# Swaps in a minibinder against a Pediococcus sigma-70 domain protein

The target is an RNA polymerase sigma-70 region 2 domain-containing protein from Pediococcus.

Target sequence: MEKQTVQDAFKFLYQENREKIIYGAAKKLHLHPAQTNYEDFIQEGYLTFVQAYDRYPSSPLDNPQKFCIYAYQAVYWRFLDLIRQSNRLADQIEVNPLPLVNQAHSNLEEAFEAIYQDELFAQLYNSCTKSEQMFLIDCYVYHLKSSEIACKHHVSRQCVSNWRRRVGNKALAYLTKSRP

Starting binder: MSKEEKKEAFKEAMRELGDEIIEAVVNELKSDNELFEEVLEKAGISIEEAEDVLVELLDILNSYLRMVRIFFVPEN

Folding the sequences together gives this model.
């Protein structure tokens, strides 16, 4: 890894407010600045951007907007992969799931706003019962796994599995009716 | 095929289609061909507008993929 390439990538990133790519991806995934691991996600976002800059087949300077769209998608998918990795590690090590739960989203109004900004998830939410709506927020906004949802609501994992099945069947109906 | 088998086959097809679409978009963004620029010119979209427009399209595709991952991919 070349130090000059890393320096060039950071110089590019700090121009034209391109850091918005990293924070925009975090916001789209509802990662809240007050959650414990937020800075770890942001640091990974910077590293992913630098890797994208280094590995891009042409020079990012030749078409900066095209590169930035590519970098946005790379950062978005990296954050999703990290969320899934965090869930698997918590299960394997039995790390206290409560510290990994996003406690910064105590405001239900913010959770409603987050889900309504996504048209597909808003439609699904509106078709759900109250318990299914709480489950959907936990999955979509808070990124909770089934064990964490069961713990949060003081219900069995089977109860959460039933919620997931019922909401999943509704999601399947929407996905099969969707037209580009 | 049983109802359960048809449902699982459809879930797998949805996952594959989503992955193929994202891969195709990513590969086009990495390419050195001028198709991206030609499409923008035909659509009357400035290069400054392109980032927002394409990010919005990616956000729609990513929403479909998130729904698939949440409900149709095992948690492991």
């Amino acid at each position: 890894m070349e130090k000059q390439t890393v320096q060039d990538a950071f110089k590019f990133l700090y121009q034209e407010n391109r850091e918005k790519i990293i924070y925009g991806a975090a916001k789209k995934l509802h990662l809240h600045p007050a959650q414990t691991n937020y800075e770890d996600f942001i640091q990974e976002g910077y590293l992913t951007f630098v890797q994208a800059y280094d590995r891009y087949p042409s020079s990012p300077l030749d078409n900066p907007q095209k590169f930035c769209i590519y970098a946005y998608q790379a950062v978005y998918w990296r954050f999703l992969d990290l969320i899934r990795q965090s869930n698997r590690l918590a299960d394997q090590i039995e790390v206290n799931p409560l510290p990994l739960v996003n406690q910064a989203h105590s405001n239900l109004e913010e959770a409603f706003e987050a889900i309504y900004q996504d048209e597909l998830f808003a439609q699904l939410y509106n078709s759900c019962t109250k318990s299914e709506q709480m489950f959907l927020i936990d999955c979509y906004v808070y990124h909770l796994k089934s064990s964490e949802i069961a713990c949060k609501h003081h219900v069995s994992r089977q109860c959460v599995s039933n919620w997931r099945r019922r909401v999943g069947n509704k999601a399947l109906a929407y996905l099969t009716k969707s037209r580009p | 095929m049983s109802k359960e088998e048809k449902k699982e086959a459809f879930k797998e097809a949805m996952r594959e289609l989503g992955d193929e679409i994202i891969e195709a978009v990513v590969n086009e963004l990495k390419s050195d061909n001028e198709l991206f620029e030609e499409v923008l010119e035909k659509a009357g979209i400035s290069i400054e507008e392109a980032e927002d427009v394409l990010v919005e399209l990616l956000d729609i595709l990513n929403s479909y993929l998130r729904m698939v991952r949440i409900f149709f991919v095992p948690e492991n």

Every structure and binding outcome here is computed, and none is measured.

## 1. F71Y

Binder Phe71, in helix 3, sits among the target's Leu124, Phe135, Leu136, Val167, Gly168 and Ala171. Is the binder predicted to bind better with F71Y?

No, far worse, so the starting design remains the baseline. No reliable complex emerges. The added hydroxyl probably suits this hydrophobic pocket poorly.

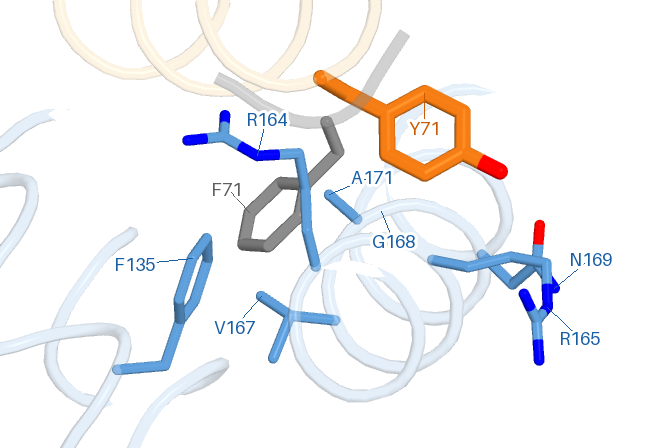
F71Y near target Phe135 and Val167, with the old side chain gray, the new one orange and target residues blue. Only one of the repeated predictions is pictured each time, with dashes for its possible hydrogen bonds; a bond that most other predictions lack is treated as absent in the text.

## 2. E75Q

Binder Glu75, in the tail, hydrogen-bonds to target Ser146 and forms a salt bridge with target Arg164. Is E75Q predicted to strengthen or weaken binding?

It is predicted to weaken it, and the swap is dropped. Glutamine lacks the charge for a salt bridge, but the binder's placement becomes uncertain, leaving the cause unsettled.

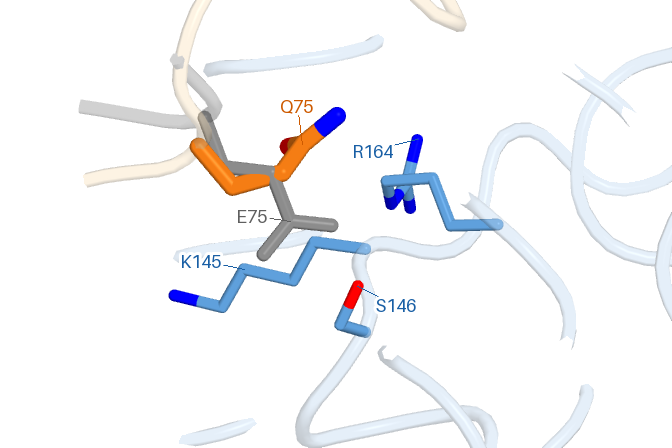
E75Q beside target Lys145, Ser146 and Arg164.

## 3. V55F and N62Y

In binder helix 3, Val55 touches target Tyr72, while Asn62 hydrogen-bonds to target Gln73 and rests against Tyr76. Is V55F with N62Y a predicted improvement or a regression?

A large regression, and neither swap stays. No dependable binding position is found. Aromatic rings may crowd this helix face, though neither can be blamed alone.

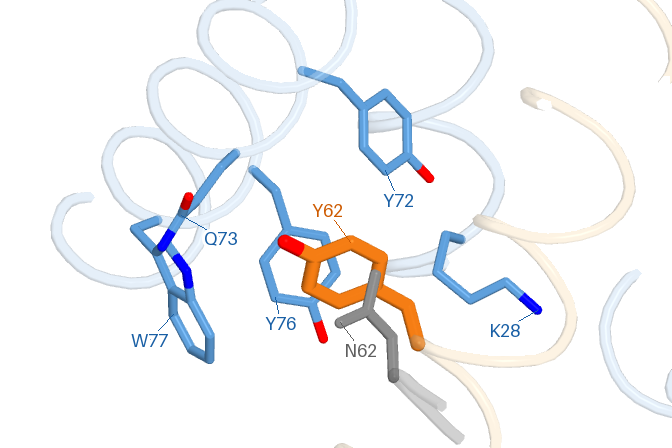
N62Y near target Gln73, Tyr76 and Trp77.

## 4. V55I

Binder Val55, lying against target Tyr72, grows by one carbon. Should the V55I design be expected to bind worse than the baseline?

No, it is expected to bind better and becomes the baseline. Ile55 keeps target Tyr72 and also reaches target Ile69, while binder Glu51 gains target Cys68. The extra carbon likely fills out the hydrophobic packing.

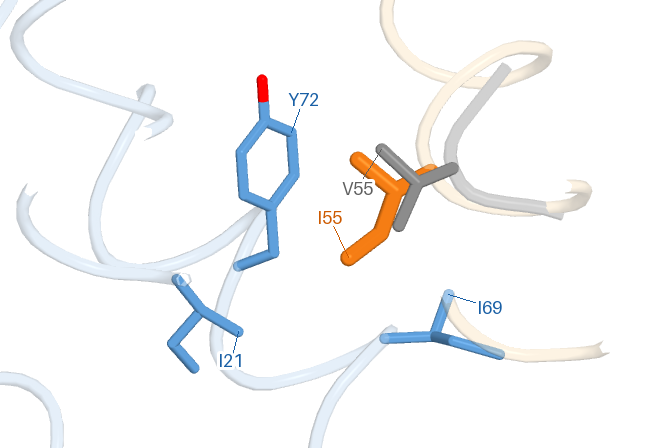
V55I among target Ile21, Ile69 and Tyr72.

## 5. D19P

Binder Asp19, in helix 1, has no lasting contact with the target. Which way does predicted affinity move with D19P?

It stays about level, and the baseline stands. Pro19 only grazes target Ser178, and gains along binder helix 3 may offset contacts lost by binder Glu28 and Leu29.

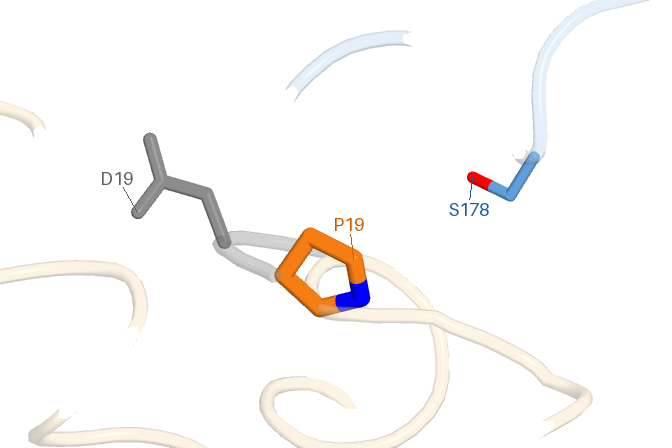
D19P near target Ser178, with the old binder overlaid on the new pose.

## 6. D19P and I60L

Like Asp19, the binder's Ile60 in helix 3 has no consistent target partner. Would D19P with I60L make a stronger or weaker candidate?

Neither; predicted binding seems equivalent, and the pair is set aside. Neither new residue engages the target, which probably explains the indifference despite some reshuffled contacts elsewhere.

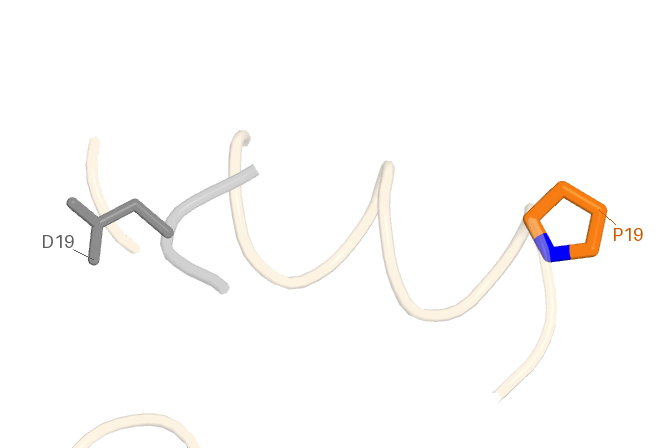
D19P with the old binder overlaid on the new pose and no target residue close enough to draw.

## 7. I22V

Binder Ile22, in helix 1, just brushes target Gln73. Does modelled binding improve with I22V?

No, it is about the same, so Ile22 stays. The shorter valine gives up that faint contact, which apparently contributes little.

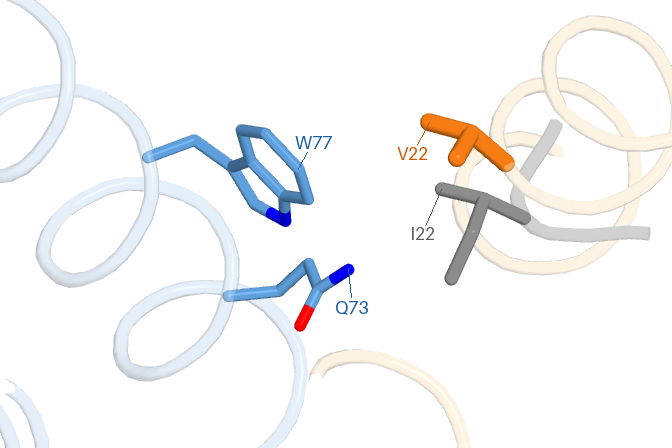
I22V near target Gln73 and Trp77.

## 8. E51N

Binder Glu51, in the loop before helix 3, lies against target Gln65 and Cys68. Is E51N predicted to strengthen or weaken binding?

It is predicted to weaken it greatly, and Glu51 is retained. Asn51 keeps target Gln65 but loses Cys68, and the binder's Leu29 and Lys30 lose contacts with target Tyr56, Pro57 and Tyr70. Glutamate's length or charge may help seat this end of the interface.

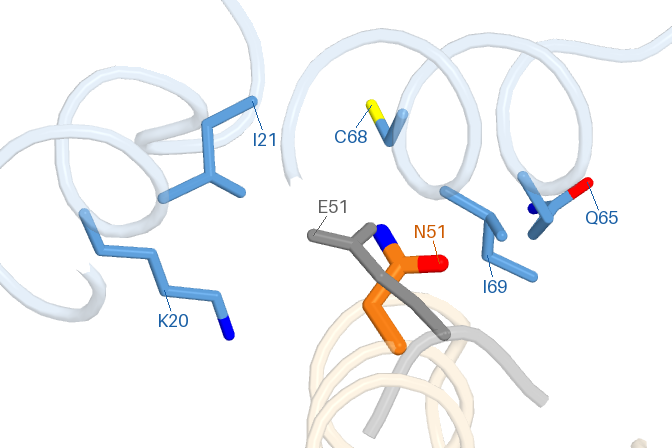
E51N near target Lys20, Gln65 and Cys68.

## 9. F72H

Binder Phe72, in helix 3, covers target Gly168, Ala171, Leu172 and Leu175. For predicted binding, is F72H an improvement or a regression?

A regression, so the baseline holds. His72 makes no stable contact, and binder Glu75 loses part of its hold on target Lys145 and Ser146. The smaller, more polar ring is probably a poor match for this nonpolar patch.

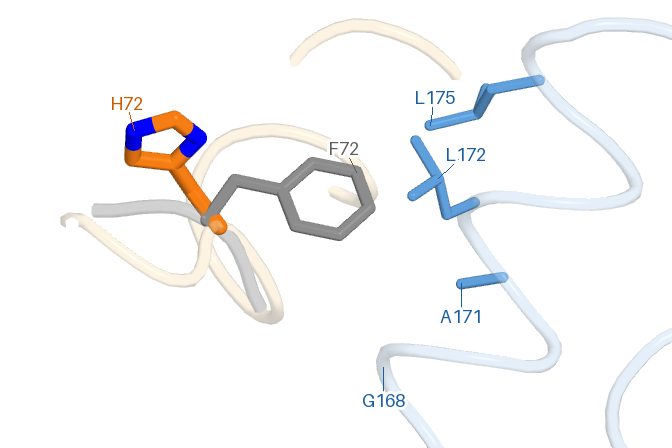
F72H beside target Gly168, Ala171, Leu172 and Leu175.

## 10. R66D and E75L

Binder Arg66, in helix 3, touches target Leu29, Phe121 and Tyr140, hydrogen-bonding to the Tyr140 backbone and to His143. Binder Glu75 engages target Lys145, Ser146 and Arg164. Should R66D with E75L be expected to bind worse than the baseline?

Yes, far worse, and both are discarded. The binder cannot be placed with confidence. A short, negative aspartate seems unlikely to replace arginine's long-reaching contacts, but the pair hides each swap's share.

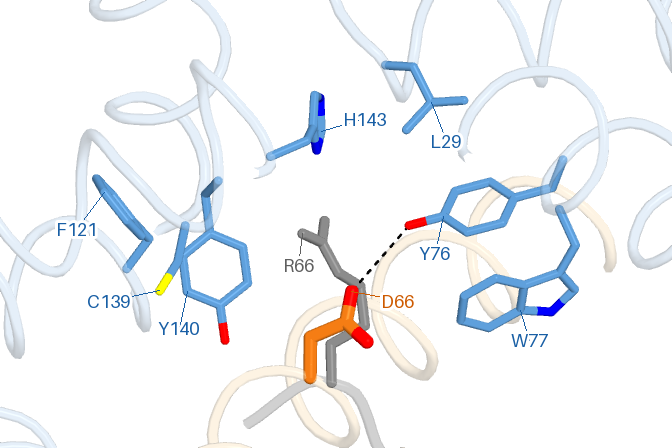
R66D near target Leu29, Phe121, Tyr140 and His143.

## 11. K7Q and E75M

Binder Lys7, in helix 1, has no regular target partner, whereas binder Glu75 has its links to target Lys145, Ser146 and Arg164. Which way does predicted affinity move with K7Q and E75M?

Upward, and both join the baseline. Gln7 skims target Leu172 and Met75 has no lasting contact, so the salt bridge is dispensable here. Binder Lys11 gains a hydrogen bond to target Asn169 and packing against Leu172. Better seating of helix 1 may help, though neither swap can take sole credit.

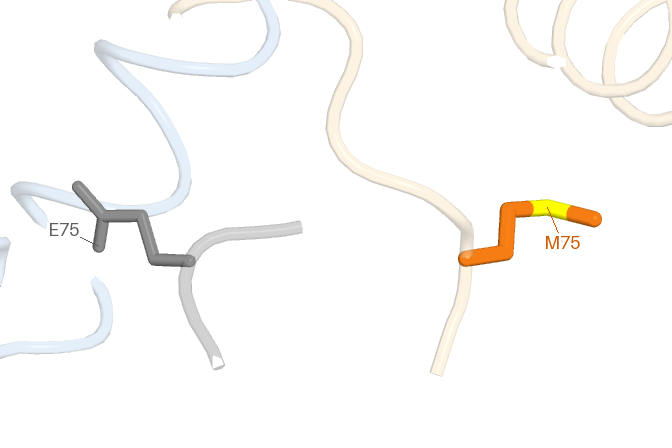
E75M with the old binder overlaid on the new pose and no target residue within drawing range.

## 12. M67I and F71L

In binder helix 3, Met67 touches target Leu120, Phe121, Leu124, Ala171 and Leu175, while Phe71 meets target Leu124, Phe135, Leu136, Val167 and Gly168. Would M67I with F71L make a stronger or weaker candidate?

Stronger, the prediction suggests, and both carry forward. Ile67 meets target Leu120, Leu124 and Tyr140, while Leu71 keeps target Phe135, Val167 and Gly168. Binder Ser63 and Ile70 also gain target Tyr140. Together, the more compact side chains may let the helix settle against that tyrosine.

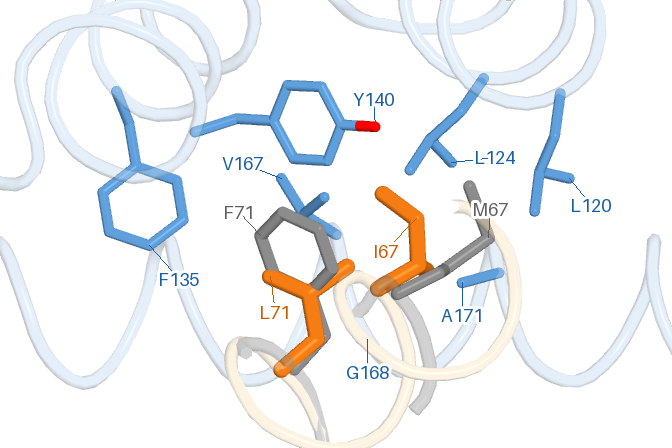
M67I and F71L among target Leu120, Leu124, Phe135, Tyr140 and Val167.

## 13. Q7I and D59V

Binder Gln7 now rests on target Leu172. Binder Asp59, in helix 3, forms a salt bridge with target Lys28 and a hydrogen bond with target Tyr72. Is binding predicted to be better with Q7I and D59V?

No, far worse, and neither is kept. No trustworthy complex results. Valine can form neither of aspartate's polar links, a plausible cause, although Q7I may contribute.

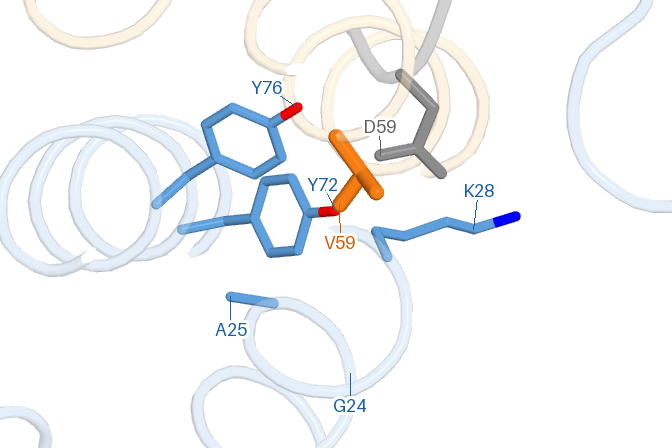
D59V near target Lys28 and Tyr72, with the variant overlaid on the earlier design's pose.

## 14. A50S and R69T

Binder Ala50, in a loop, lightly touches target Ile69, and binder Arg69, in helix 3, leans on target Trp77. Is A50S with R69T predicted to strengthen or weaken binding?

Neither; predicted binding is about the same, and the baseline is unchanged. Ser50 brushes target Gln65 and Ile69, and Thr69 grazes target Arg84. Binder Asn62 loses target Trp77 while binder Ile67 gains target Phe121, so gains and losses may roughly cancel.

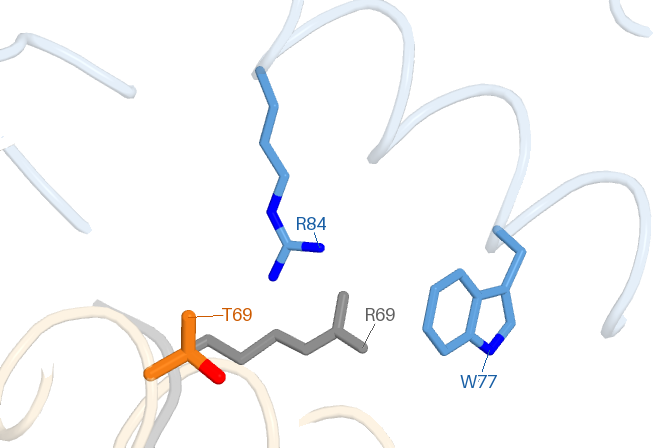
R69T near target Trp77 and Arg84.

## 15. E28G

Binder Glu28, in the loop after helix 1, makes only glancing contact with target Lys66. Is E28G a predicted improvement or a regression?

An improvement, and the swap is kept. Gly28 has no stable target contact, but the binder shifts. Its Lys11 and Glu12 form salt bridges with target Glu119 and Lys177 respectively, while its Gln7 and Phe10 leave target Leu172. Glycine's flexibility may permit this rearrangement.

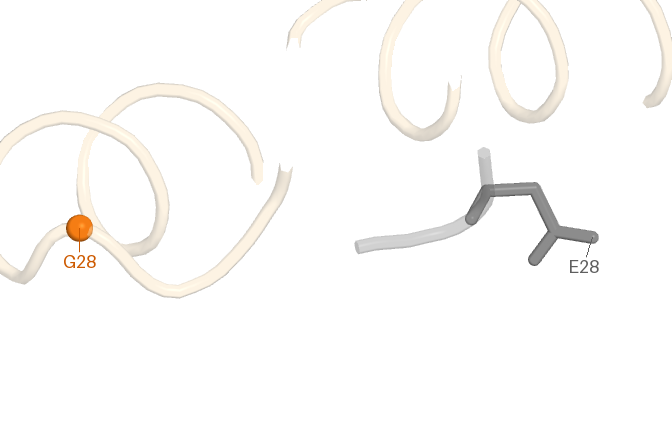
E28G with the old binder overlaid on the new pose and no target residue near enough to show.

## What this target wants from a binder

The best design carries K7Q, E28G, V55I, M67I, F71L and E75M. It has a confidently modelled interface and is predicted to bind far better than the start.

Final binder: MSKEEKQEAFKEAMRELGDEIIEAVVNGLKSDNELFEEVLEKAGISIEEAEDVLIELLDILNSYLRIVRILFVPMN

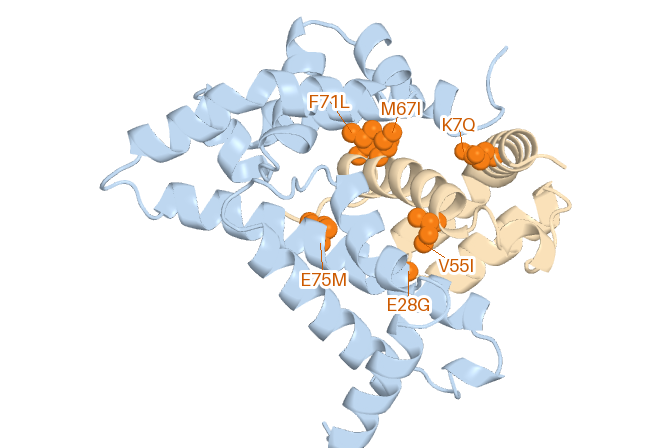
The whole final complex, with the target pale blue, the binder pale orange and side chains that differ from the start as orange spheres.

The predictions favor an interface carried by binder helix 3. Its hydrophobic anchors are isoleucine at 55 against target Tyr72, the compact pair Ile67 and Leu71 against target Leu120, Tyr140 and Val167, and phenylalanine at 72 over target Gly168 and Leu172.

They also favor keeping the binder's Glu51 and, on the less certain evidence of paired swaps, its polar Asp59, Asn62 and Arg66. Glycine at binder position 28 accompanies a pose in which helix 1 pairs its charges with the target's. Binder positions 19, 22, 50, 60 and 69 tolerate the swaps tried before that shift, while position 75 gives mixed results.

In the binder, the predictions argue against more polar rings at 71 and 72, asparagine at 51, glutamine at 75, aromatic bulk at 55 and 62 together, and the pairs that remove or reverse the charge at 59 or 66.